# Shaping a minibinder to the helical surface of methylglyoxal synthase

A protein surface that mixes hydrophobic and charged side chains poses a double problem. A binder must cover the nonpolar groups, yet any charge that it strips of water needs a new polar partner. The largely helical site considered here, on bacterial methylglyoxal synthase, presented such a mixture to a 76-residue minibinder.

Target sequence: MNIALVAHDNLKHDIIEWALFNKGTLQKHVIYATGTTGRLLQEKGFGVHCLKSGPLGGDQQIGAMIAEGKLDILFFFVDPMAQQPHEPDITALRRICDTYRIPIATNRQTADFIISSPLFEGYIHELPDWSKYQNRKL

Starting binder sequence: MSLLEKAKRASRKLEKAVDEGASEAELKRLKYRLYILLRKFRFNPDTGIYTDEDGNKVYIAANPKDPDYQYVVEIQ

Backbone model:
Amino acid sequence: MNIALVAHDNLKHDIIEWALFNKGTLQKHVIYATGTTGRLLQEKGFGVHCLKSGPLGGDQQIGAMIAEGKLDILFFFVDPMAQQPHEPDITALRRICDTYRIPIATNRQTADFIISSPLFEGYIHELPDWSKYQNRKL
Amino acid sequence: MSLLEKAKRASRKLEKAVDEGASEAELKRLKYRLYILLRKFRFNPDTGIYTDEDGNKVYIAANPKDPDYQYVVEIQ
Repeated sequence: MNIALVAHDNLKHDIIEWALFNKGTLQKHVIYATGTTGRLLQEKGFGVHCLKSGPLGGDQQIGAMIAEGKLDILFFFVDPMAQQPHEPDITALRRICDTYRIPIATNRQTADFIISSPLFEGYIHELPDWSKYQNRKL
Repeated sequence: MSLLEKAKRASRKLEKAVDEGASEAELKRLKYRLYILLRKFRFNPDTGIYTDEDGNKVYIAANPKDPDYQYVVEIQ
């Protein structure tokens, strides 16, 4: 599977701890992470592809991967109290995850349920068929 | 029992269960028990070191028999 790891600044310690604790399970898959999160994980010997930081377009890189069918699961640890730029990236990413039926965890508890599921190791992502929508009469 | 001793005990139970070929459900339950205890430590993302309120330090390592399951190593 192709799996992305993203966190708001105040949750970076949480997603790094979570990822390192689950390293054995995660390292069976292709892991992408944004900015500082990716670099810190690499320094701990974690096999990860580093995307750009959020301000430099990391969220857009993930969104493109989803739309192209190149991402299977998104772990995005959201800080609900974060003073984000005027455009919260979670809203756009959540919408495209729902469009392409990508499992998304926005908190550590949800991430724990997903990675512990018996379905995780054998998960095959099935792209939805939007041909009726694409061909709709306007 | 101290938080450190609880974490070390949970780690030993998980290692024993791996050695004994316990079911996946039992291994996941024991892994989650260890995880809950480690969350009570302060985690340093730069070093990967867990520190309790008494200053005890541990890190986690992958079990060589099954890397999906970790054990605790105390730092002297």

Nothing was measured: all structures and effects on binding were predicted by a model. Each step made one or more replacements in the parent sequence, meaning the best design up to that point, and a variant became the new parent only if it was predicted to bind better. Replacements always refer to the binder.

## Binder helix 2 and strand 3

Step 1 made K31V/Y35V in helix 2. The starting binder could not be placed reliably on the target, so neither old residue had identifiable partners. The prediction read as a probable loss in affinity, and the parent sequence was kept. The variant's placement was also uncertain, so contacts offered no explanation. Valine is short and branches near the backbone, which may have cost both reach and helix stability.

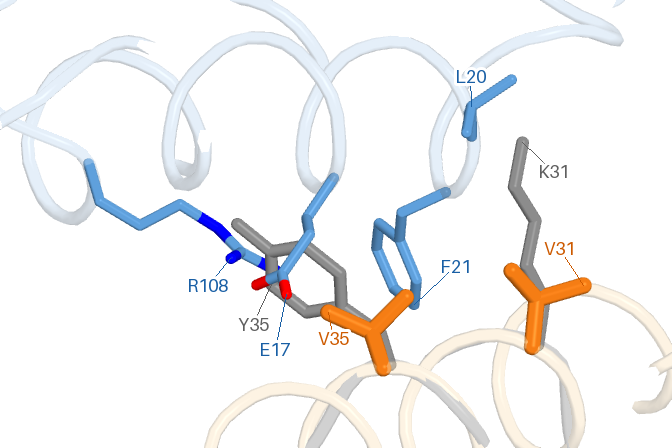
K31V/Y35V near target E17, L20, F21 and R108, with the old binder laid onto the new pose; close-ups show old side chains in gray, new ones in orange and target residues in blue. In every panel, a dashed line is a polar contact in that particular model; the text counts only contacts that most of the models share.

Step 2 trimmed another helix 2 side chain of unknown contacts with L38A. Taken alone, this variant was predicted to bind about as tightly as the parent sequence, and it was not adopted. Its position on the target remained unsettled. Alanine suits a helix, and the rest of the leucine apparently added little in this background.

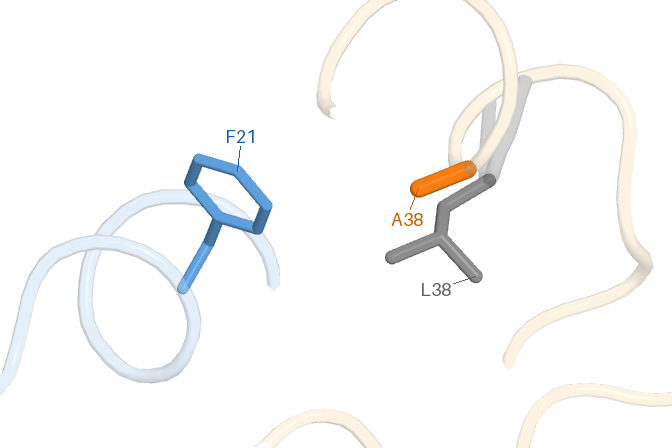
L38A with target F21.

Step 3 introduced I60T in strand 3, where the isoleucine likewise had no assignable partner. Predicted binding went down, and the isoleucine stayed. No dependable complex emerged to show why. Threonine keeps the branching that strands favor, so the smaller size or greater polarity was the likelier cause.

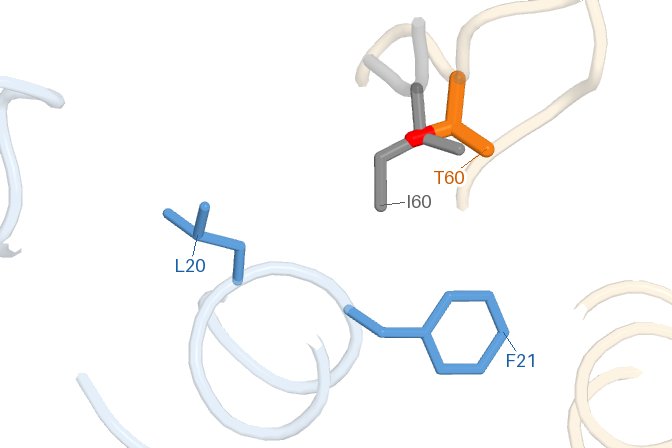
I60T with target L20 and F21.

Step 4 returned to helix 2 with L34E, replacing a leucine whose contacts were undefined. With glutamate in place, the binder was expected to bind worse, and it was set aside. Again there was no trustworthy geometry, although putting a charge where a nonpolar group had packed could have been costly.

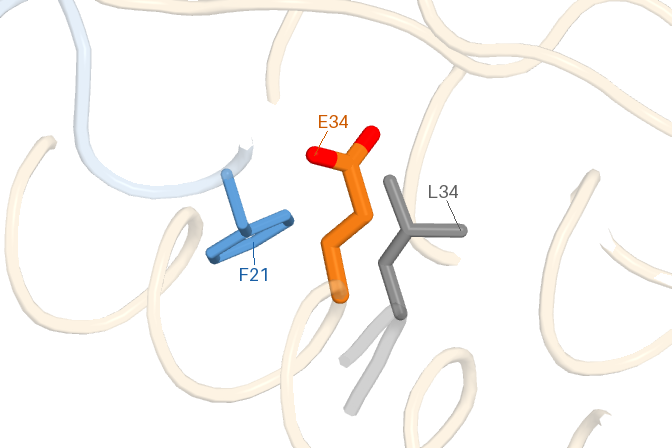
L34E with target F21.

Step 5 combined K31E/R39V, exchanging two basic residues of helix 2, neither with known partners, for an acid and a valine. Owing to this pair, the modelled complex weakened, and the starting design remained the parent sequence. The variant had no secure placement. Its shift toward negative charge or the poor helix propensity of valine might have been responsible.

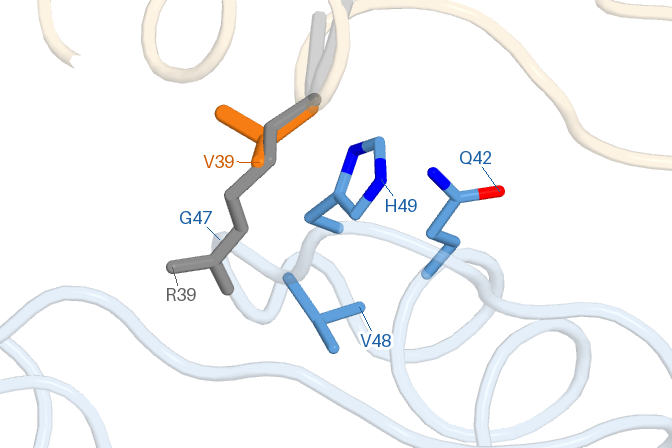
R39V near target Q42, G47, V48 and H49, with the old binder laid onto the new pose.

## The binder loops and strand 2

Step 6 made Q70P in a loop, at a glutamine with no established contacts. The prediction pointed to a probable gain in affinity, and the variant became the parent sequence. The binder now took up a well-defined position, with its P70 resting against target F21. Proline restricts the backbone and offers a nonpolar ring that sits well on aromatic groups, so it may have both steadied the loop and helped cover the phenylalanine.

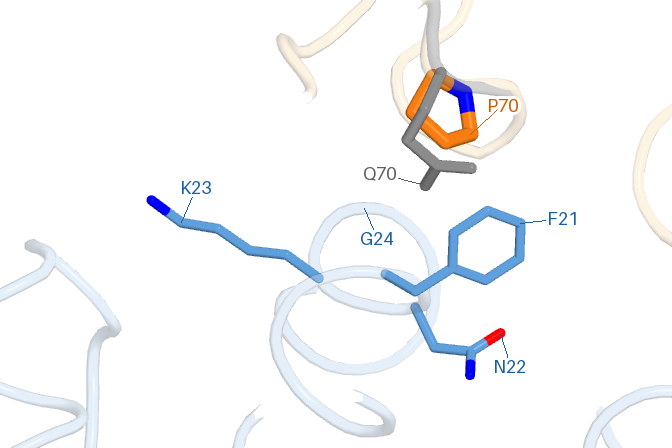
Q70P with target F21, N22, K23 and G24.

Step 7 made T47R at a loop threonine that only grazed target K44. On its own, this replacement was predicted to leave the binder far weaker than the parent sequence, and it was rejected. The defined binding mode disappeared. So faint a contact was unlikely to be worth much itself; more plausibly, a long, positive side chain was unwelcome beside the target lysine.

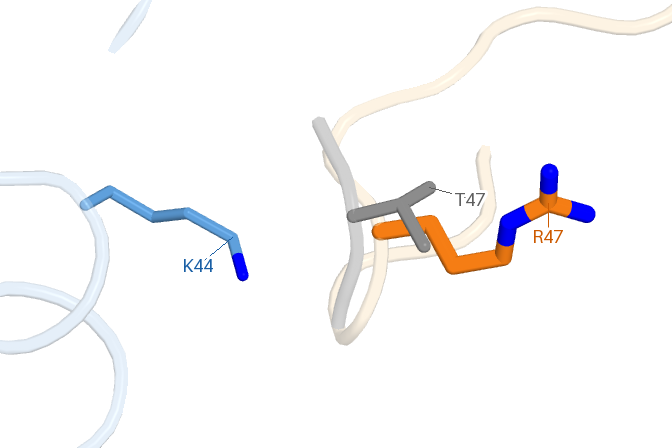
T47R with target K44.

Step 8 changed strand 2 with G48D/Y50K. Binder G48 had lightly brushed target K44, while binder Y50 lay against target E17 and formed a hydrogen bond to it. Computed binding fell, and neither replacement was kept. The variant could not be docked with confidence, even though both new charges looked complementary to the nearby target residues. Losing the fitted tyrosine, or the backbone freedom of glycine, may have outweighed any attraction.

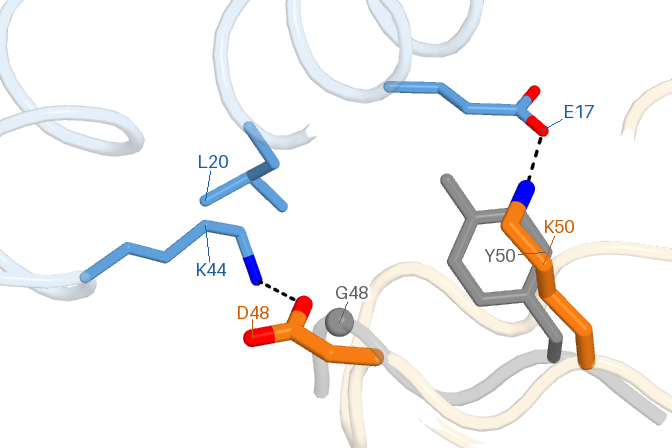
G48D/Y50K with target E17, L20 and K44.

Step 9 made P70I, replacing the proline that rested on target F21. With isoleucine in place, the binder plausibly bound worse according to the model, so the proline was retained. The placement became uncertain again. Since both polar glutamine and nonpolar isoleucine fared worse here, proline's advantage probably lay in its ring shape or backbone restraint more than in hydrophobicity.

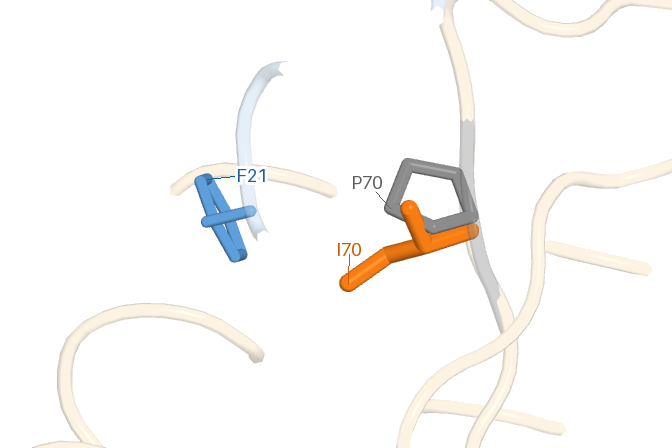
P70I with target F21.

Step 10 made P45M at another loop proline, which lay against target H13 and I16. Owing to this replacement, the predicted complex strengthened greatly, and P45M joined Q70P in the parent sequence. Binder M45 kept those neighbors, reached target K12, and formed a hydrogen bond through its backbone to target K44. Elsewhere, binder D68 lost a hydrogen bond to the backbone of target T25. The long, flexible methionine probably covered this patch more fully, and it also restored the backbone NH that proline lacks. The value of a loop proline evidently depended on its surroundings.

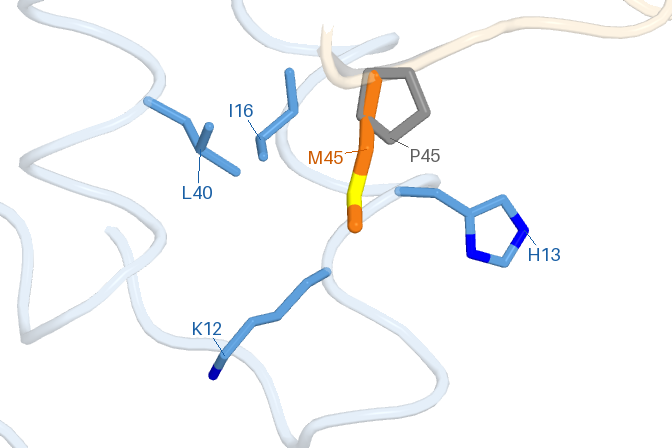
P45M with target K12, H13, I16 and L40.

## Target F21 and the surrounding contacts

Step 11 made K28Y/L34H in helix 2. Binder K28 had donated a hydrogen bond to the backbone of target S116, and binder L34 had pressed against target F21. The prediction indicated a large loss in affinity, and the pair was dropped. No reliable binding mode survived. Tyrosine may have failed to replace the lysine's bond, while histidine, like the earlier glutamate, put a polar group at position 34. Their separate costs could not be determined.

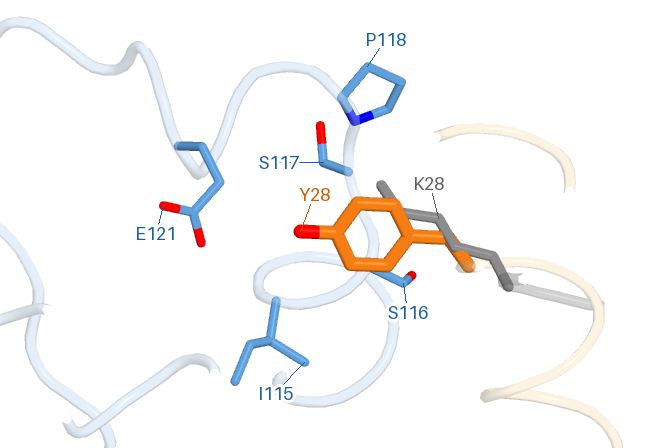
K28Y with target I115, S116, S117, P118 and E121.

Step 12 combined M45Y/I60P. The methionine had covered target K12, H13 and I16 and bonded through its backbone to target K44; the isoleucine had touched target F21. This variant was predicted to bind far less tightly than the parent sequence and was discarded. Its contacts could not be resolved. Proline commonly disrupts a strand, and a rigid tyrosine ring may not have fitted where methionine did, so either could have been at fault.

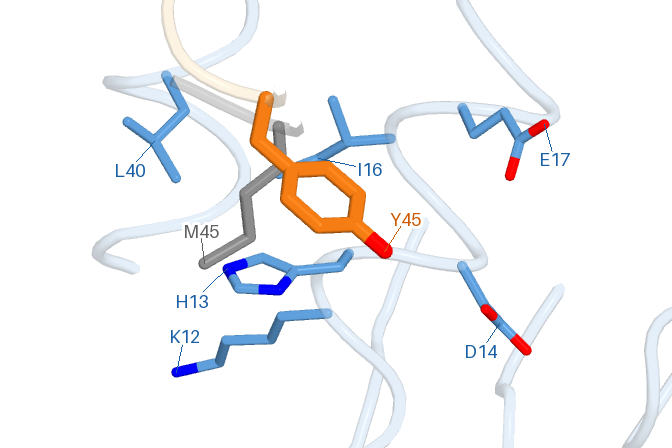
M45Y with target K12, H13, D14, I16, E17 and L40.

Step 13 repeated I60T, now in a parent sequence where the isoleucine was seen against target F21. Predicted binding dropped steeply, and the isoleucine again stayed. Binder T60 made only glancing contact with the ring. This single replacement agreed with step 3 and suggested a reason: position 60 needed enough nonpolar bulk to reach the phenylalanine.

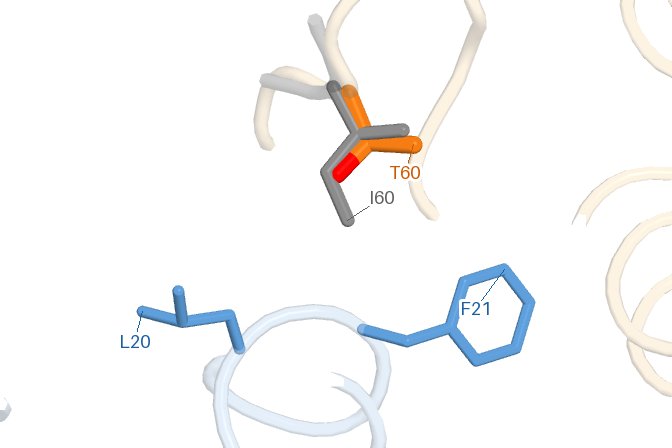
I60T beside target L20 and F21.

Step 14 made D68L in a loop. The aspartate had formed a hydrogen bond to target T25 and a salt bridge with target K28, although it also lay near the negative charge of target E121. With leucine in place, the binder was expected to bind much worse and was not kept. It no longer had a convincing position on the target. Leucine can make neither polar interaction, and their loss probably outweighed any relief from repulsion.

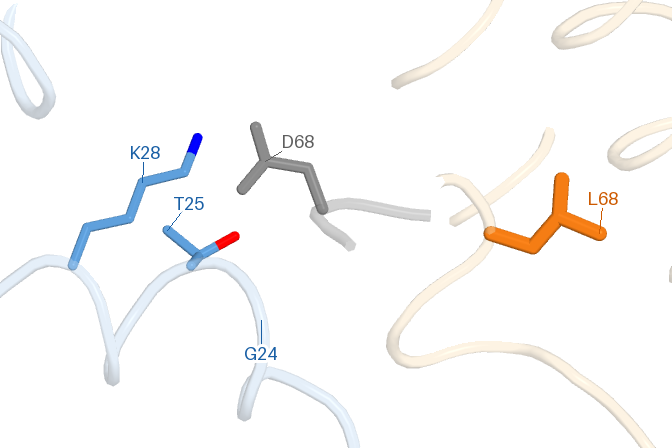
D68L near target G24, T25 and K28, with the variant laid onto the earlier design's pose.

Step 15 made L34F/Y35I in helix 2. Both old residues had contacted target F21, and binder Y35 had also lain against target R108 and D112, forming hydrogen bonds with them. Owing to these replacements, the modelled complex weakened greatly, and the parent sequence stood.

Binder F34 and I35 still met target F21, but the tyrosine's links to target R108 and D112 were gone. Elsewhere, binder K31 and D68 gained hydrogen bonds to the backbones of target F21 and G24, respectively, and binder I60 reached target L20. Binder D68 also lost its salt bridge with target K28 and its proximity to target E121. The missing tyrosine was a plausible cause, though the bulkier F34 and the shifted contacts could also have contributed.

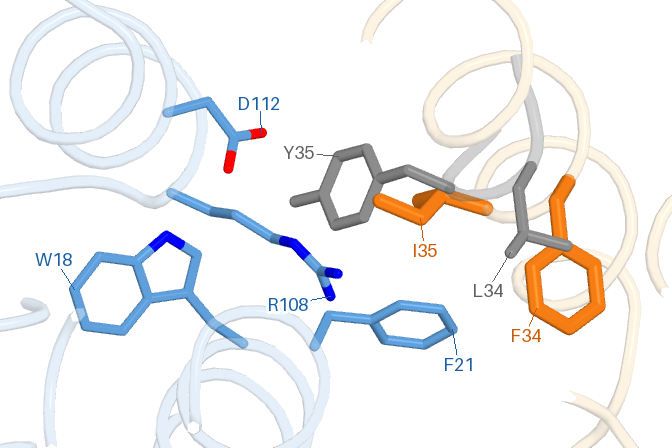
L34F/Y35I with target W18, F21, R108 and D112.

## The rim of the interface and adjoining strands

Step 16 combined K28D/D68N. Binder K28 had bonded to the backbone of target S116, while binder D68 had engaged target T25 and the target's own K28. The prediction read as a probable loss in affinity, and the pair was not retained. Binder D28 found no lasting partner; binder N68 formed hydrogen bonds with the side chain and backbone of target T25 but had no salt bridge. Those bonds may explain why the loss was milder than with D68L, although the second replacement blurred the comparison.

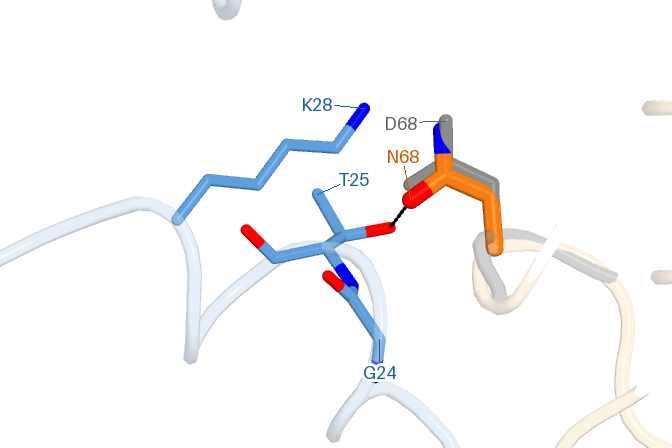
D68N with target G24, T25 and K28.

Step 17 shortened two side chains with T47A/I60V. The threonine had just reached target K44, and the isoleucine had leaned on target F21. The variant was predicted to bind far less tightly than the parent sequence and was abandoned. Its orientation was uncertain. A valine too short to cover the ring would fit both I60T results, but alanine might also have altered the loop at position 47.

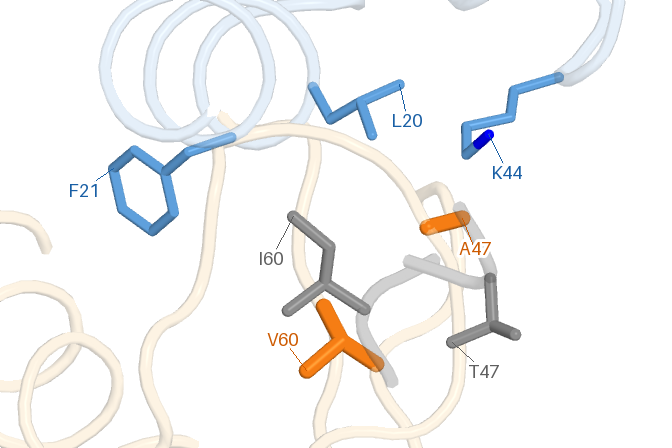
T47A/I60V near target L20, F21 and K44, with the variant laid onto the earlier design's pose.

Step 18 made E24V/A62V, in helix 2 and a loop respectively, where neither old residue had consistently touched the target. Computed binding went up, and both replacements entered the parent sequence. Binder V62 now lay against target K23, whereas binder V24 still lacked a regular partner. The hydrocarbon portion of a lysine offers a nonpolar surface, which valine probably reached better than alanine.

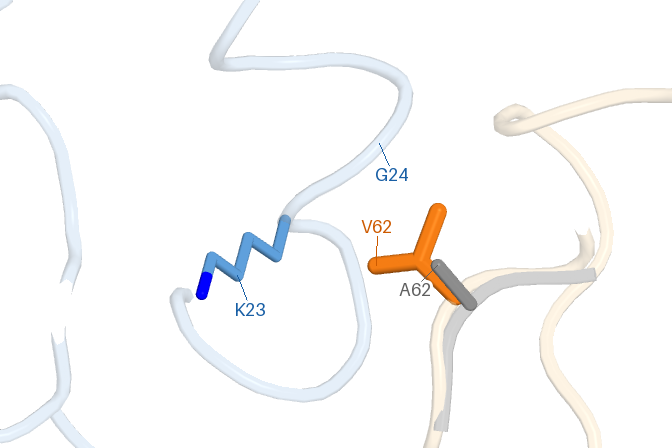
A62V with target K23 and G24.

Step 19 made V24E/N44D, restoring the glutamate in helix 2 and replacing an asparagine in strand 1. Neither old residue had a persistent target contact. With this pair in place, the binder was expected to bind about the same, so the parent sequence was unchanged. Neither acid engaged the target steadily. The result suggested that A62V had supplied the preceding gain, provided N44D did not mask a cost of the reversion.

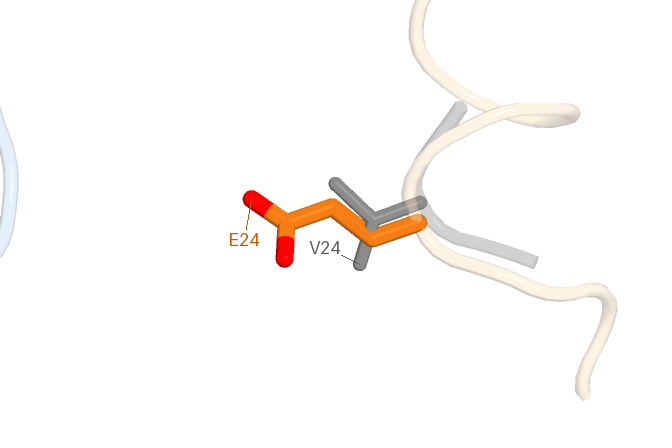
V24E, with no target residue close enough to be drawn.

## The whole interface

The best design carried E24V/P45M/A62V/Q70P. It had a confidently modelled interface and was predicted to bind far better than the starting binder.

Final binder sequence: MSLLEKAKRASRKLEKAVDEGASVAELKRLKYRLYILLRKFRFNMDTGIYTDEDGNKVYIAVNPKDPDYPYVVEIQ

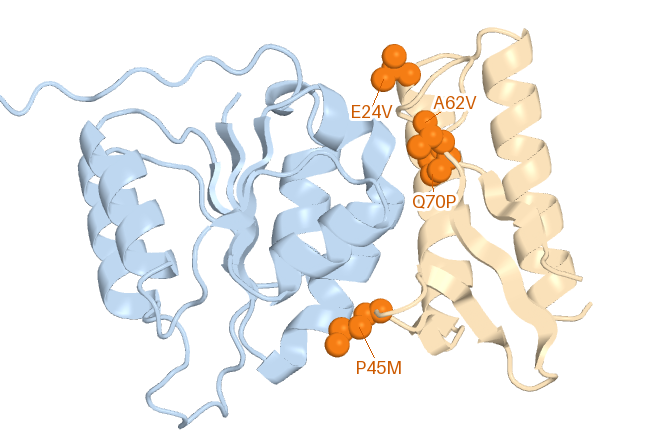
The whole final complex, with the target in pale blue, the binder in pale orange and side chains that differ from the start as orange spheres.

The predictions favored a binder that enclosed target F21, using its K31, L34, Y35, L38, I60 and P70. Single replacements gave the clearest support for a full-sized isoleucine at position 60 and proline at 70, while L38 appeared dispensable in the starting background. Nonpolar contact extended outward through a flexible methionine at 45, against target K12, H13, I16 and L40, and a valine at 62, against target K23. Binder F43 covered target I16, E17 and L20 but was never varied.

Around this packing, the favored design matched polar groups to specific partners. Its tyrosines at 35 and 50 combined packing with hydrogen bonds to target D112 and E17, respectively. Binder R39 paired with target D14 and E17, binder K28 reached the backbone of target S116, and binder D68 engaged target T25 and K28. Of these, only the aspartate was tested alone.

The predictions argued against shorter or more polar side chains at binder position 60, polar groups at 34, arginine at 47 and leucine at 68. Variants that traded either interface tyrosine for a charged or purely aliphatic residue also fared poorly, so the favored course was to keep the polar partnerships while improving the nonpolar fit of the loops.